# Editing a nanobody against the ASP external chaperone of Aeromonas sobria

Target, the ASP external chaperone: QESVTMDGKQYSTIEVNGQTYLIPDNGSKKRVARSLDSKVPQQTLRRGDVLMQGAASPELTVSGTLLVEADDASAKALATRHGLNFKQSSGGIALLEAKPGTDLNAIATKLKSEGVNVQIELSGAEQQPK

Starting nanobody: QLQLVESGGGLVQPGGSLRLSCAASGFTPLQVIDAWVRQPHGKGLEYIAQIRFIRSKIYYSDSVKGRFTISRDNAKNTLYLQMNSLKPEDTAMYYCAKSADYFPYNFQYKGQGTQVTVSS

Structure prediction before any mutation:
Amino acid sequence: QESVTMDGKQYSTIEVNGQTYLIPDNGSKKRVARSLDSKVPQQTLRRGDVLMQGAASPELTVSGTLLVEADDASAKALATRHGLNFKQSSGGIALLEAKPGTDLNAIATKLKSEGVNVQIELSGAEQQPK
Amino acid sequence: QLQLVESGGGLVQPGGSLRLSCAASGFTPLQVIDAWVRQPHGKGLEYIAQIRFIRSKIYYSDSVKGRFTISRDNAKNTLYLQMNSLKPEDTAMYYCAKSADYFPYNFQYKGQGTQVTVSS
Repeated sequence: QESVTMDGKQYSTIEVNGQTYLIPDNGSKKRVARSLDSKVPQQTLRRGDVLMQGAASPELTVSGTLLVEADDASAKALATRHGLNFKQSSGGIALLEAKPGTDLNAIATKLKSEGVNVQIELSGAEQQPK
Repeated sequence: QLQLVESGGGLVQPGGSLRLSCAASGFTPLQVIDAWVRQPHGKGLEYIAQIRFIRSKIYYSDSVKGRFTISRDNAKNTLYLQMNSLKPEDTAMYYCAKSADYFPYNFQYKGQGTQVTVSS
């Protein structure tokens, strides 16, 4: 099942950080008549992509940054090896920035296969103390 | 498993200070506990402080700004709240929490709380 229907509208879904998100209507639904035998998302996840946790939920944007558990030296090595830009690190967590157009899910999968704990950063209308 | 334990609450006079601690166990460094919320008796939760450690951003509610300081020791996976110039209206149960993935306040993890009572 690659889509969800809400309010009479069908949404594609994608897995990010182990959670399922809805993809806003992009005017072109790639609904394949494969009898829904596969649940593997076929969309890539790129910097600037928009996600929702539900149809009425605020939109989140893929910032293009990966958060990795690594010290400075390891993070810089990972950045070089994967074509990422090392931004900063603190407390055993590093920010690695991907180039526009990079498939962030693919890079996260590669990092995980190397034993690296990683999360793709999402940003949006962040709730904060008022 | 995953556990949050708040401590450091107590009874204090107006103008006094307290330092709250939140020990997190079973969480990975990427599951950062980053927020303090409080609940006055019989009222809803108030989101009072947040530290976005990775990007060095700190936010406070107007009710505590200038009096409270949030900080974090990532090596110990411990979150702190230094509370100065305490007022009776600061009386509440205080909880540390992980702010959710930027949706409406979704404090996925919340401890048992520590009571702060500010009274003459």

The site on the target includes strands bearing nonpolar Leu60, Leu67, Ile93 and Leu95, along with polar Gln88, Ser89 and Ser90. It extends into the C-terminal tail, which carries acidic Glu121 and Glu126 and ends at Lys130.

All structures and binding outcomes described here come from a structure prediction model, not from measurement. Residues are numbered sequentially, without an antibody numbering scheme.

## Step 1: L30K

L30K, in the nanobody's first binding loop (CDR1), ranks worse than the starting design and is dropped. It trades a nonpolar side chain for a charged one, but neither design is placed reliably on the target, so contacts cannot explain the difference.

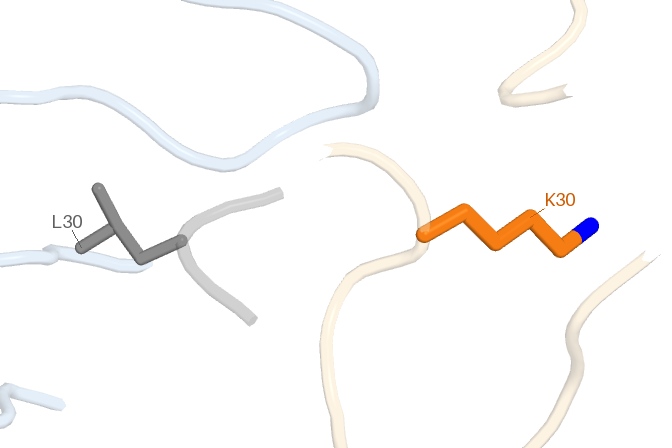
L30K, with the old side chain gray and the new one orange; target residues, blue in close-ups, are too distant to be drawn here. Here and below, any dashes link polar atoms that lie close in one sampled model; the discussion ignores those that don't recur across predictions.

## Step 2: Y102H

Y102H, in CDR3, leaves predicted binding about the same and is not kept. With either ring at this position, the binder lacks a well-defined binding mode.

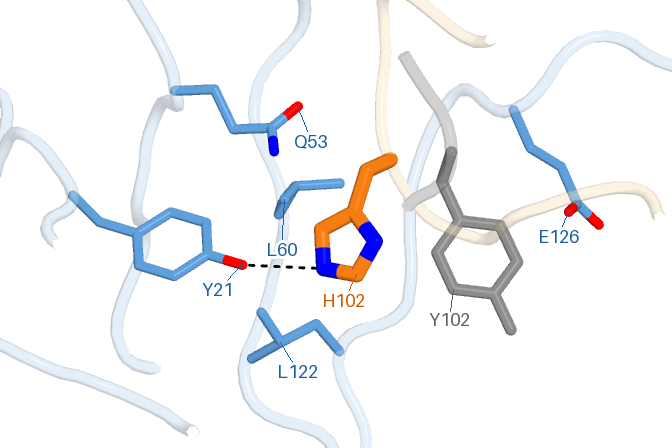
Y102H with target Tyr21, Gln53, Leu60, Leu122 and Glu126.

## Step 3: L30F, I54V and Y102N

Together, L30F, I54V and Y102N rank slightly better and give the best design so far. The binder now has a defined position. Its Phe30 lies against target Leu67, Val68, Ile93 and Asn117 through Gln119, its Val54 meets target Leu67 and Leu95, and its Asn102 rests on target Leu60. Covering nonpolar strand surface plausibly helps, although no single edit can be credited.

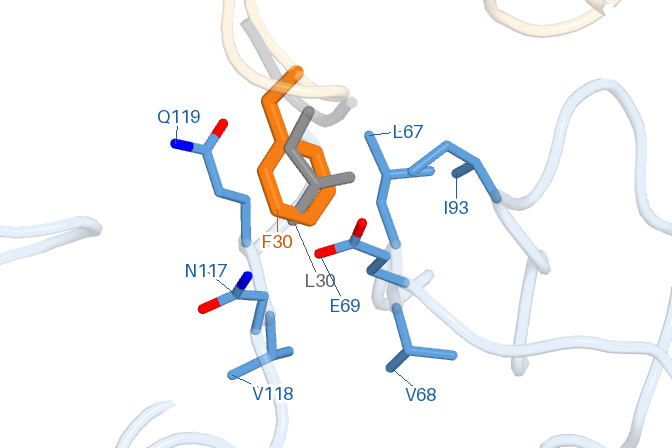
L30F with target Leu67, Val68, Glu69, Ile93 and Asn117 through Gln119.

## Step 4: F30T and Y59H

Predicted binding is reduced by F30T with Y59H, and both are discarded. Before the edits, binder Phe30 covers the patch around target Leu67, and binder Tyr59 lies against target Gln128 and Pro129. Afterward there is no reliable placement. Either smaller side chain could be responsible.

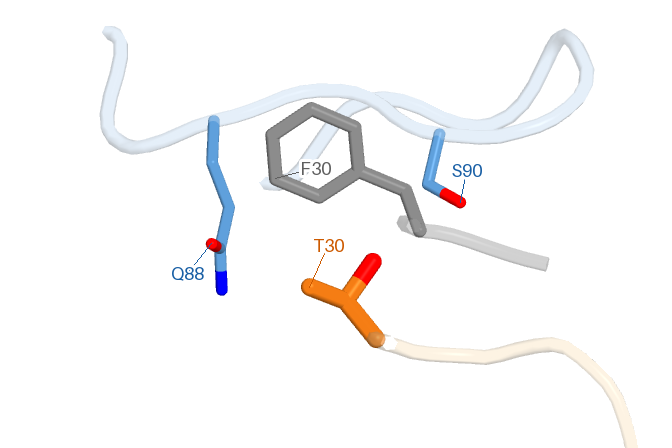
F30T with target Gln88 and Ser90, the old binder overlaid on the new pose.

## Step 5: A100L

A100L ranks about level with the best design so far and is set aside. Binder Ala100 only grazes target Gln127, and leucine likewise grazes target Glu126, so the added bulk seems to find little to cover. New contacts elsewhere, including a hydrogen bond from binder Gln50 to target Glu126, bring no net gain.

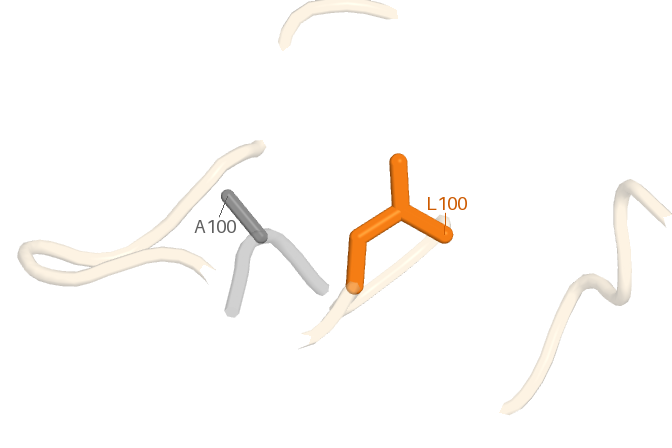
A100L, with no target residue near enough to be drawn.

## Step 6: F53I, P104G and Y105G

The combination of F53I, P104G and Y105G is computed to be unfavorable and is rejected. Beforehand, binder Phe53 sits against target Ser90 and Ile93, while binder Pro104 and Tyr105 skim the target's tail. The edited binder has no dependable pose. Loss of the Phe53 ring or a more flexible CDR3 could each account for this.

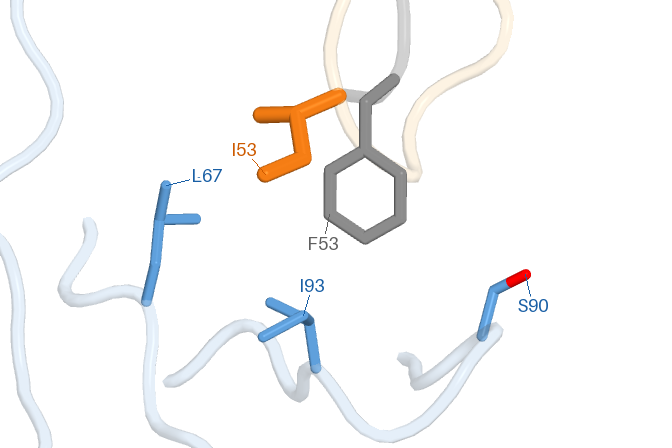
F53I with target Leu67, Ser90 and Ile93.

## Step 7: R52D and N106R

Predicted affinity increases greatly with R52D and N106R, and both are carried forward. Binder Arg52 gives up a salt bridge to target Glu126, and the aspartate makes no lasting target contact. Binder Arg106 forms a hydrogen bond to target Gln53, whereas the asparagine only brushes target Gln127.

The binder also shifts. Its Val32 and Val54 gain packing on target Ile93, and its Arg55 on target Leu95, while its Gln50 and Phe53 lose packing contacts. Better seating on the nonpolar strands may outweigh the lost salt bridge, but the two edits' contributions are not separated.

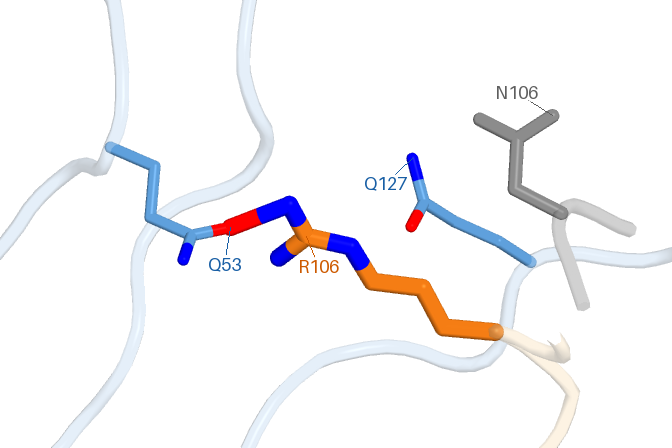
N106R with target Gln53 and Gln127, the old binder overlaid on the new pose.

## Step 8: P104R

With P104R, predicted binding is essentially unchanged, so proline stays. Binder Pro104 has only marginal contact with target Glu126 and Gln127. The arginine reaches target Glu121 and Ser123 but forms no salt bridge, which may be why it adds little.

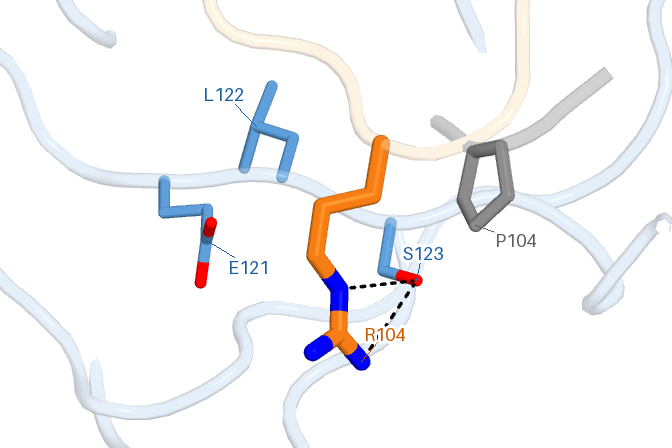
P104R with target Glu121, Leu122 and Ser123.

## Step 9: D101Q, F103V and Y105G

D101Q, F103V and Y105G are together predicted to destabilize the complex and are not adopted. Binder Phe103 contacts target Leu60 and Leu122, whereas valine meets target Pro58. Binder Gly105 loses the tyrosine's contact with target Gln127, and binder Gln101 makes only glancing contacts. The binder moves, gaining contacts on the target's tail but losing those of its Pro29 and Val32 with target Ile93, apparently a poor trade.

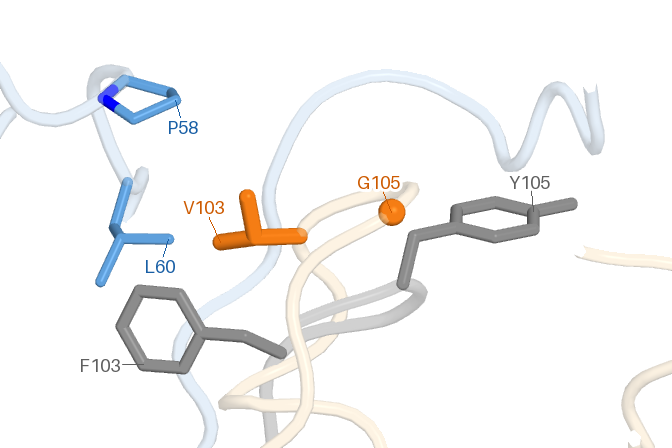
F103V and Y105G with target Pro58 and Leu60.

## Step 10: V32I

V32I ranks slightly better and joins the best design so far. The contacts do not explain why: binder Ile32 touches target Leu67 and Ile93 more lightly than valine does, and binder Phe103 loses its packing against target Leu122.

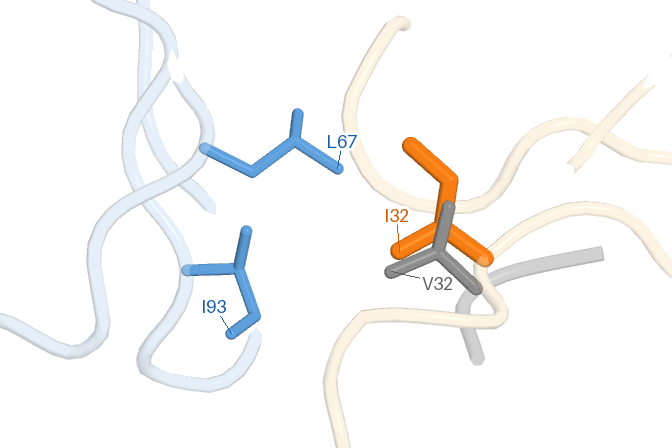
V32I with target Leu67 and Ile93.

## Step 11: R106A

R106A is computed to be roughly neutral, and arginine is retained. By now binder Arg106 only skims target Gln53 and Pro58, and alanine makes similarly faint contact with target Gln127. The long side chain appears dispensable here, although new packing of binder Tyr47 against the target's tail may compensate.

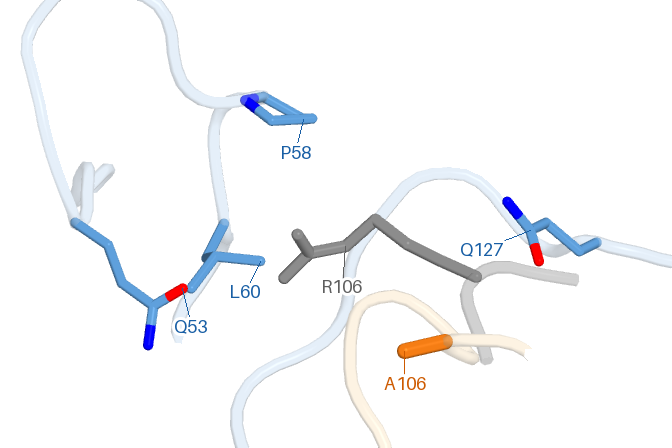
R106A with target Gln53, Pro58, Leu60 and Gln127.

## Step 12: V54T

Predicted affinity decreases sharply with V54T, which is rejected. Binder Val54 nestles against target Ser89, Ile93 and Leu95 and makes a backbone hydrogen bond to target Gln88. With threonine, the binder is no longer reliably placed. Threonine has nearly the same shape but swaps a methyl for a hydroxyl, suggesting that this surface tolerates a polar group poorly.

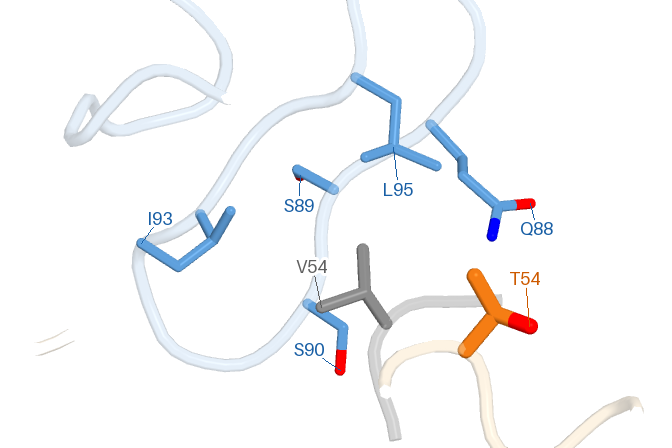
V54T with target Gln88, Ser89, Ser90, Ile93 and Leu95.

## Step 13: R55L

R55L ranks far worse, so arginine stays. Binder Arg55 both lies against target Leu95 and forms a salt bridge with target Glu121, while the leucine variant has no well-defined pose. Leucine could supply nonpolar contact, so the likely loss is arginine's charge and reach.

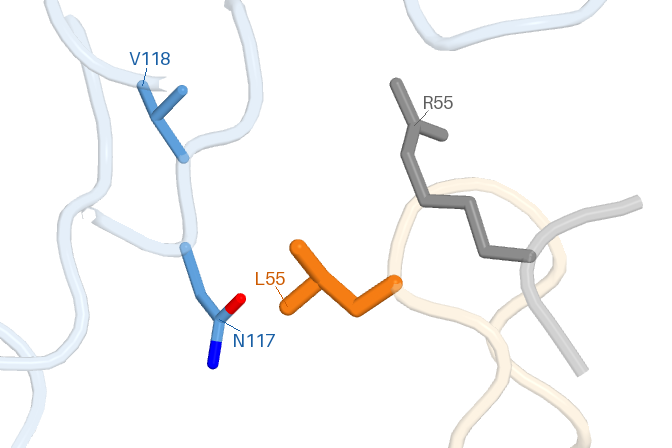
R55L with target Asn117 and Val118, the old binder overlaid on the new pose.

## Step 14: F30K

F30K is computed to be strongly unfavorable and is discarded. Binder Lys30 keeps contact with target Ile93 and gains a salt bridge to target Glu69, but loses the ring's contacts with target Leu67, Val68 and Asn117 through Gln119. The pose shifts, and binder Pro29 leaves target Ile93. An ion pair seems a poor substitute for broad aromatic packing on this patch.

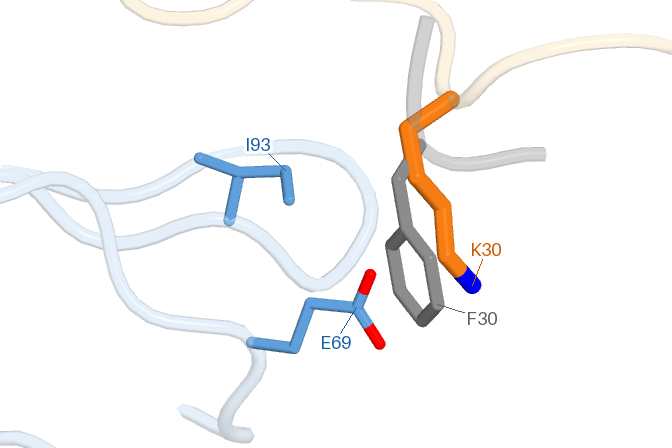
F30K with target Glu69 and Ile93.

## Step 15: P104R

Predicted binding is improved by P104R, now made on the design carrying Ile32, and the edit is kept. Binder Pro104 has no persistent target contact, whereas arginine forms a salt bridge with target Glu126. Elsewhere, binder Gln50 and Asn102 gain packing on target Pro129 and Leu67, respectively, and binder Asp62 pairs its backbone with that of target Lys130.

The same edit is neutral in step 8, where no salt bridge forms, so charge pairing may underlie the gain. The two backgrounds differ only by V32I, and the contacts do not show how that redirects the arginine.

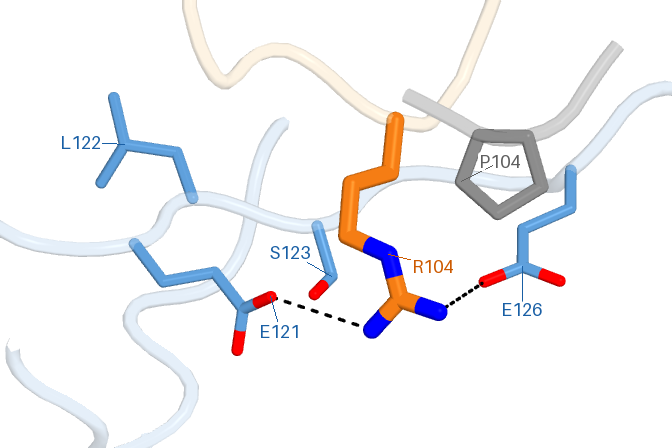
P104R with target Glu121, Leu122, Ser123 and Glu126.

## Step 16: D101Q

D101Q makes no appreciable difference to predicted affinity and is left out. Binder Asp101 only brushes target Gln19 and Gln119, while glutamine packs against and hydrogen-bonds to the latter. Binder Tyr47 gains contacts on the tail, but losses may offset these, including the backbone hydrogen bond from binder Phe53 to target Ser90.

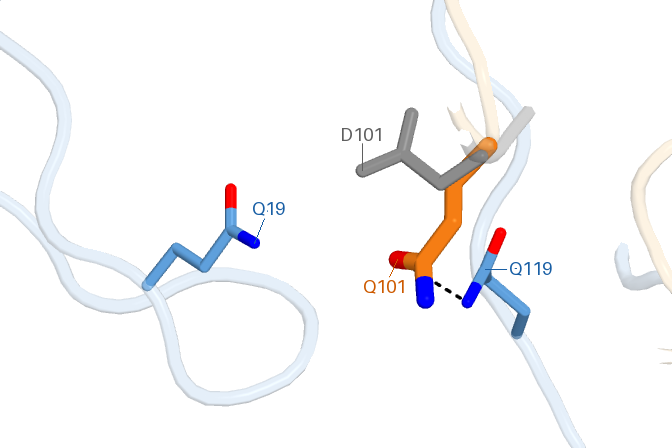
D101Q with target Gln19 and Gln119.

## Step 17: F103V

F103V ranks about the same as the best design so far, and phenylalanine stays. Binder Phe103 contacts target Tyr21, Gln53, Leu60 and Leu122, of which valine keeps only Leu122. New hydrogen bonds from binder Gln50, Tyr59 and Asp101 may compensate. Since D101Q and F103V are each tolerated alone, the loss in step 9 may reflect Y105G, the combination or the earlier background.

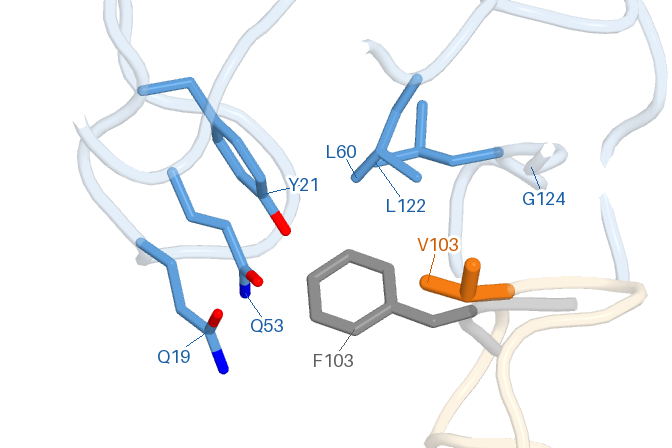
F103V with target Gln19, Tyr21, Gln53, Leu60, Leu122 and Gly124.

## The final design

The best design overall comes from step 15 and carries L30F, V32I, R52D, I54V, Y102N, P104R and N106R. It ranks far better than the start, and its interface is predicted with moderate confidence.

Final nanobody: QLQLVESGGGLVQPGGSLRLSCAASGFTPFQIIDAWVRQPHGKGLEYIAQIDFVRSKIYYSDSVKGRFTISRDNAKNTLYLQMNSLKPEDTAMYYCAKSADNFRYRFQYKGQGTQVTVSS

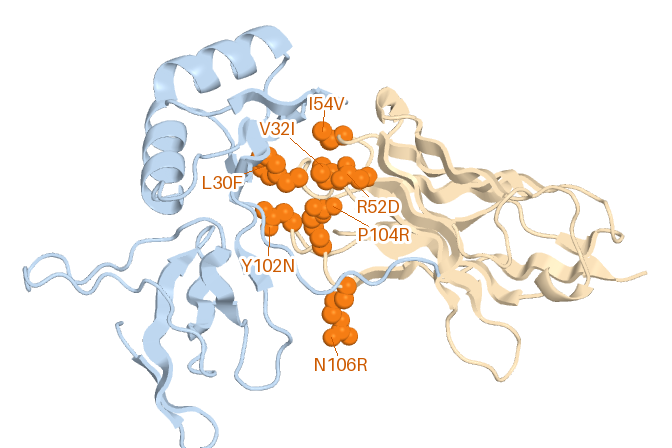
The final complex, with the target pale blue, the binder pale orange and side chains that differ from the start as orange spheres.

## What this target wants from a binder

The predictions favor nonpolar cover for target Leu67, Ile93 and Leu95. This comes chiefly from an aromatic ring at binder position 30 and a small aliphatic side chain at 54, with isoleucine slightly preferred over valine at 32. Backbone hydrogen bonds from binder Phe53 and Val54 to target Ser90 and Gln88 border this packing.

The predictions also favor arginines placed to pair with the acidic tail, binder Arg55 with target Glu121 and binder Arg104 with target Glu126. Binder Asp52 and Arg106 are favored as a pair of edits, though neither holds a steady target contact in the final model. Binder positions 100, 101, 103 and 106 each tolerate the single replacement tried.

The changes to avoid, by these predictions, are a polar group at binder position 54, lysine at 30 and loss of the arginine at 55. Glycines in CDR3 are suspect but are tried only alongside other edits. Added salt bridges or tail contacts are not expected to repay lost packing on the nonpolar strands.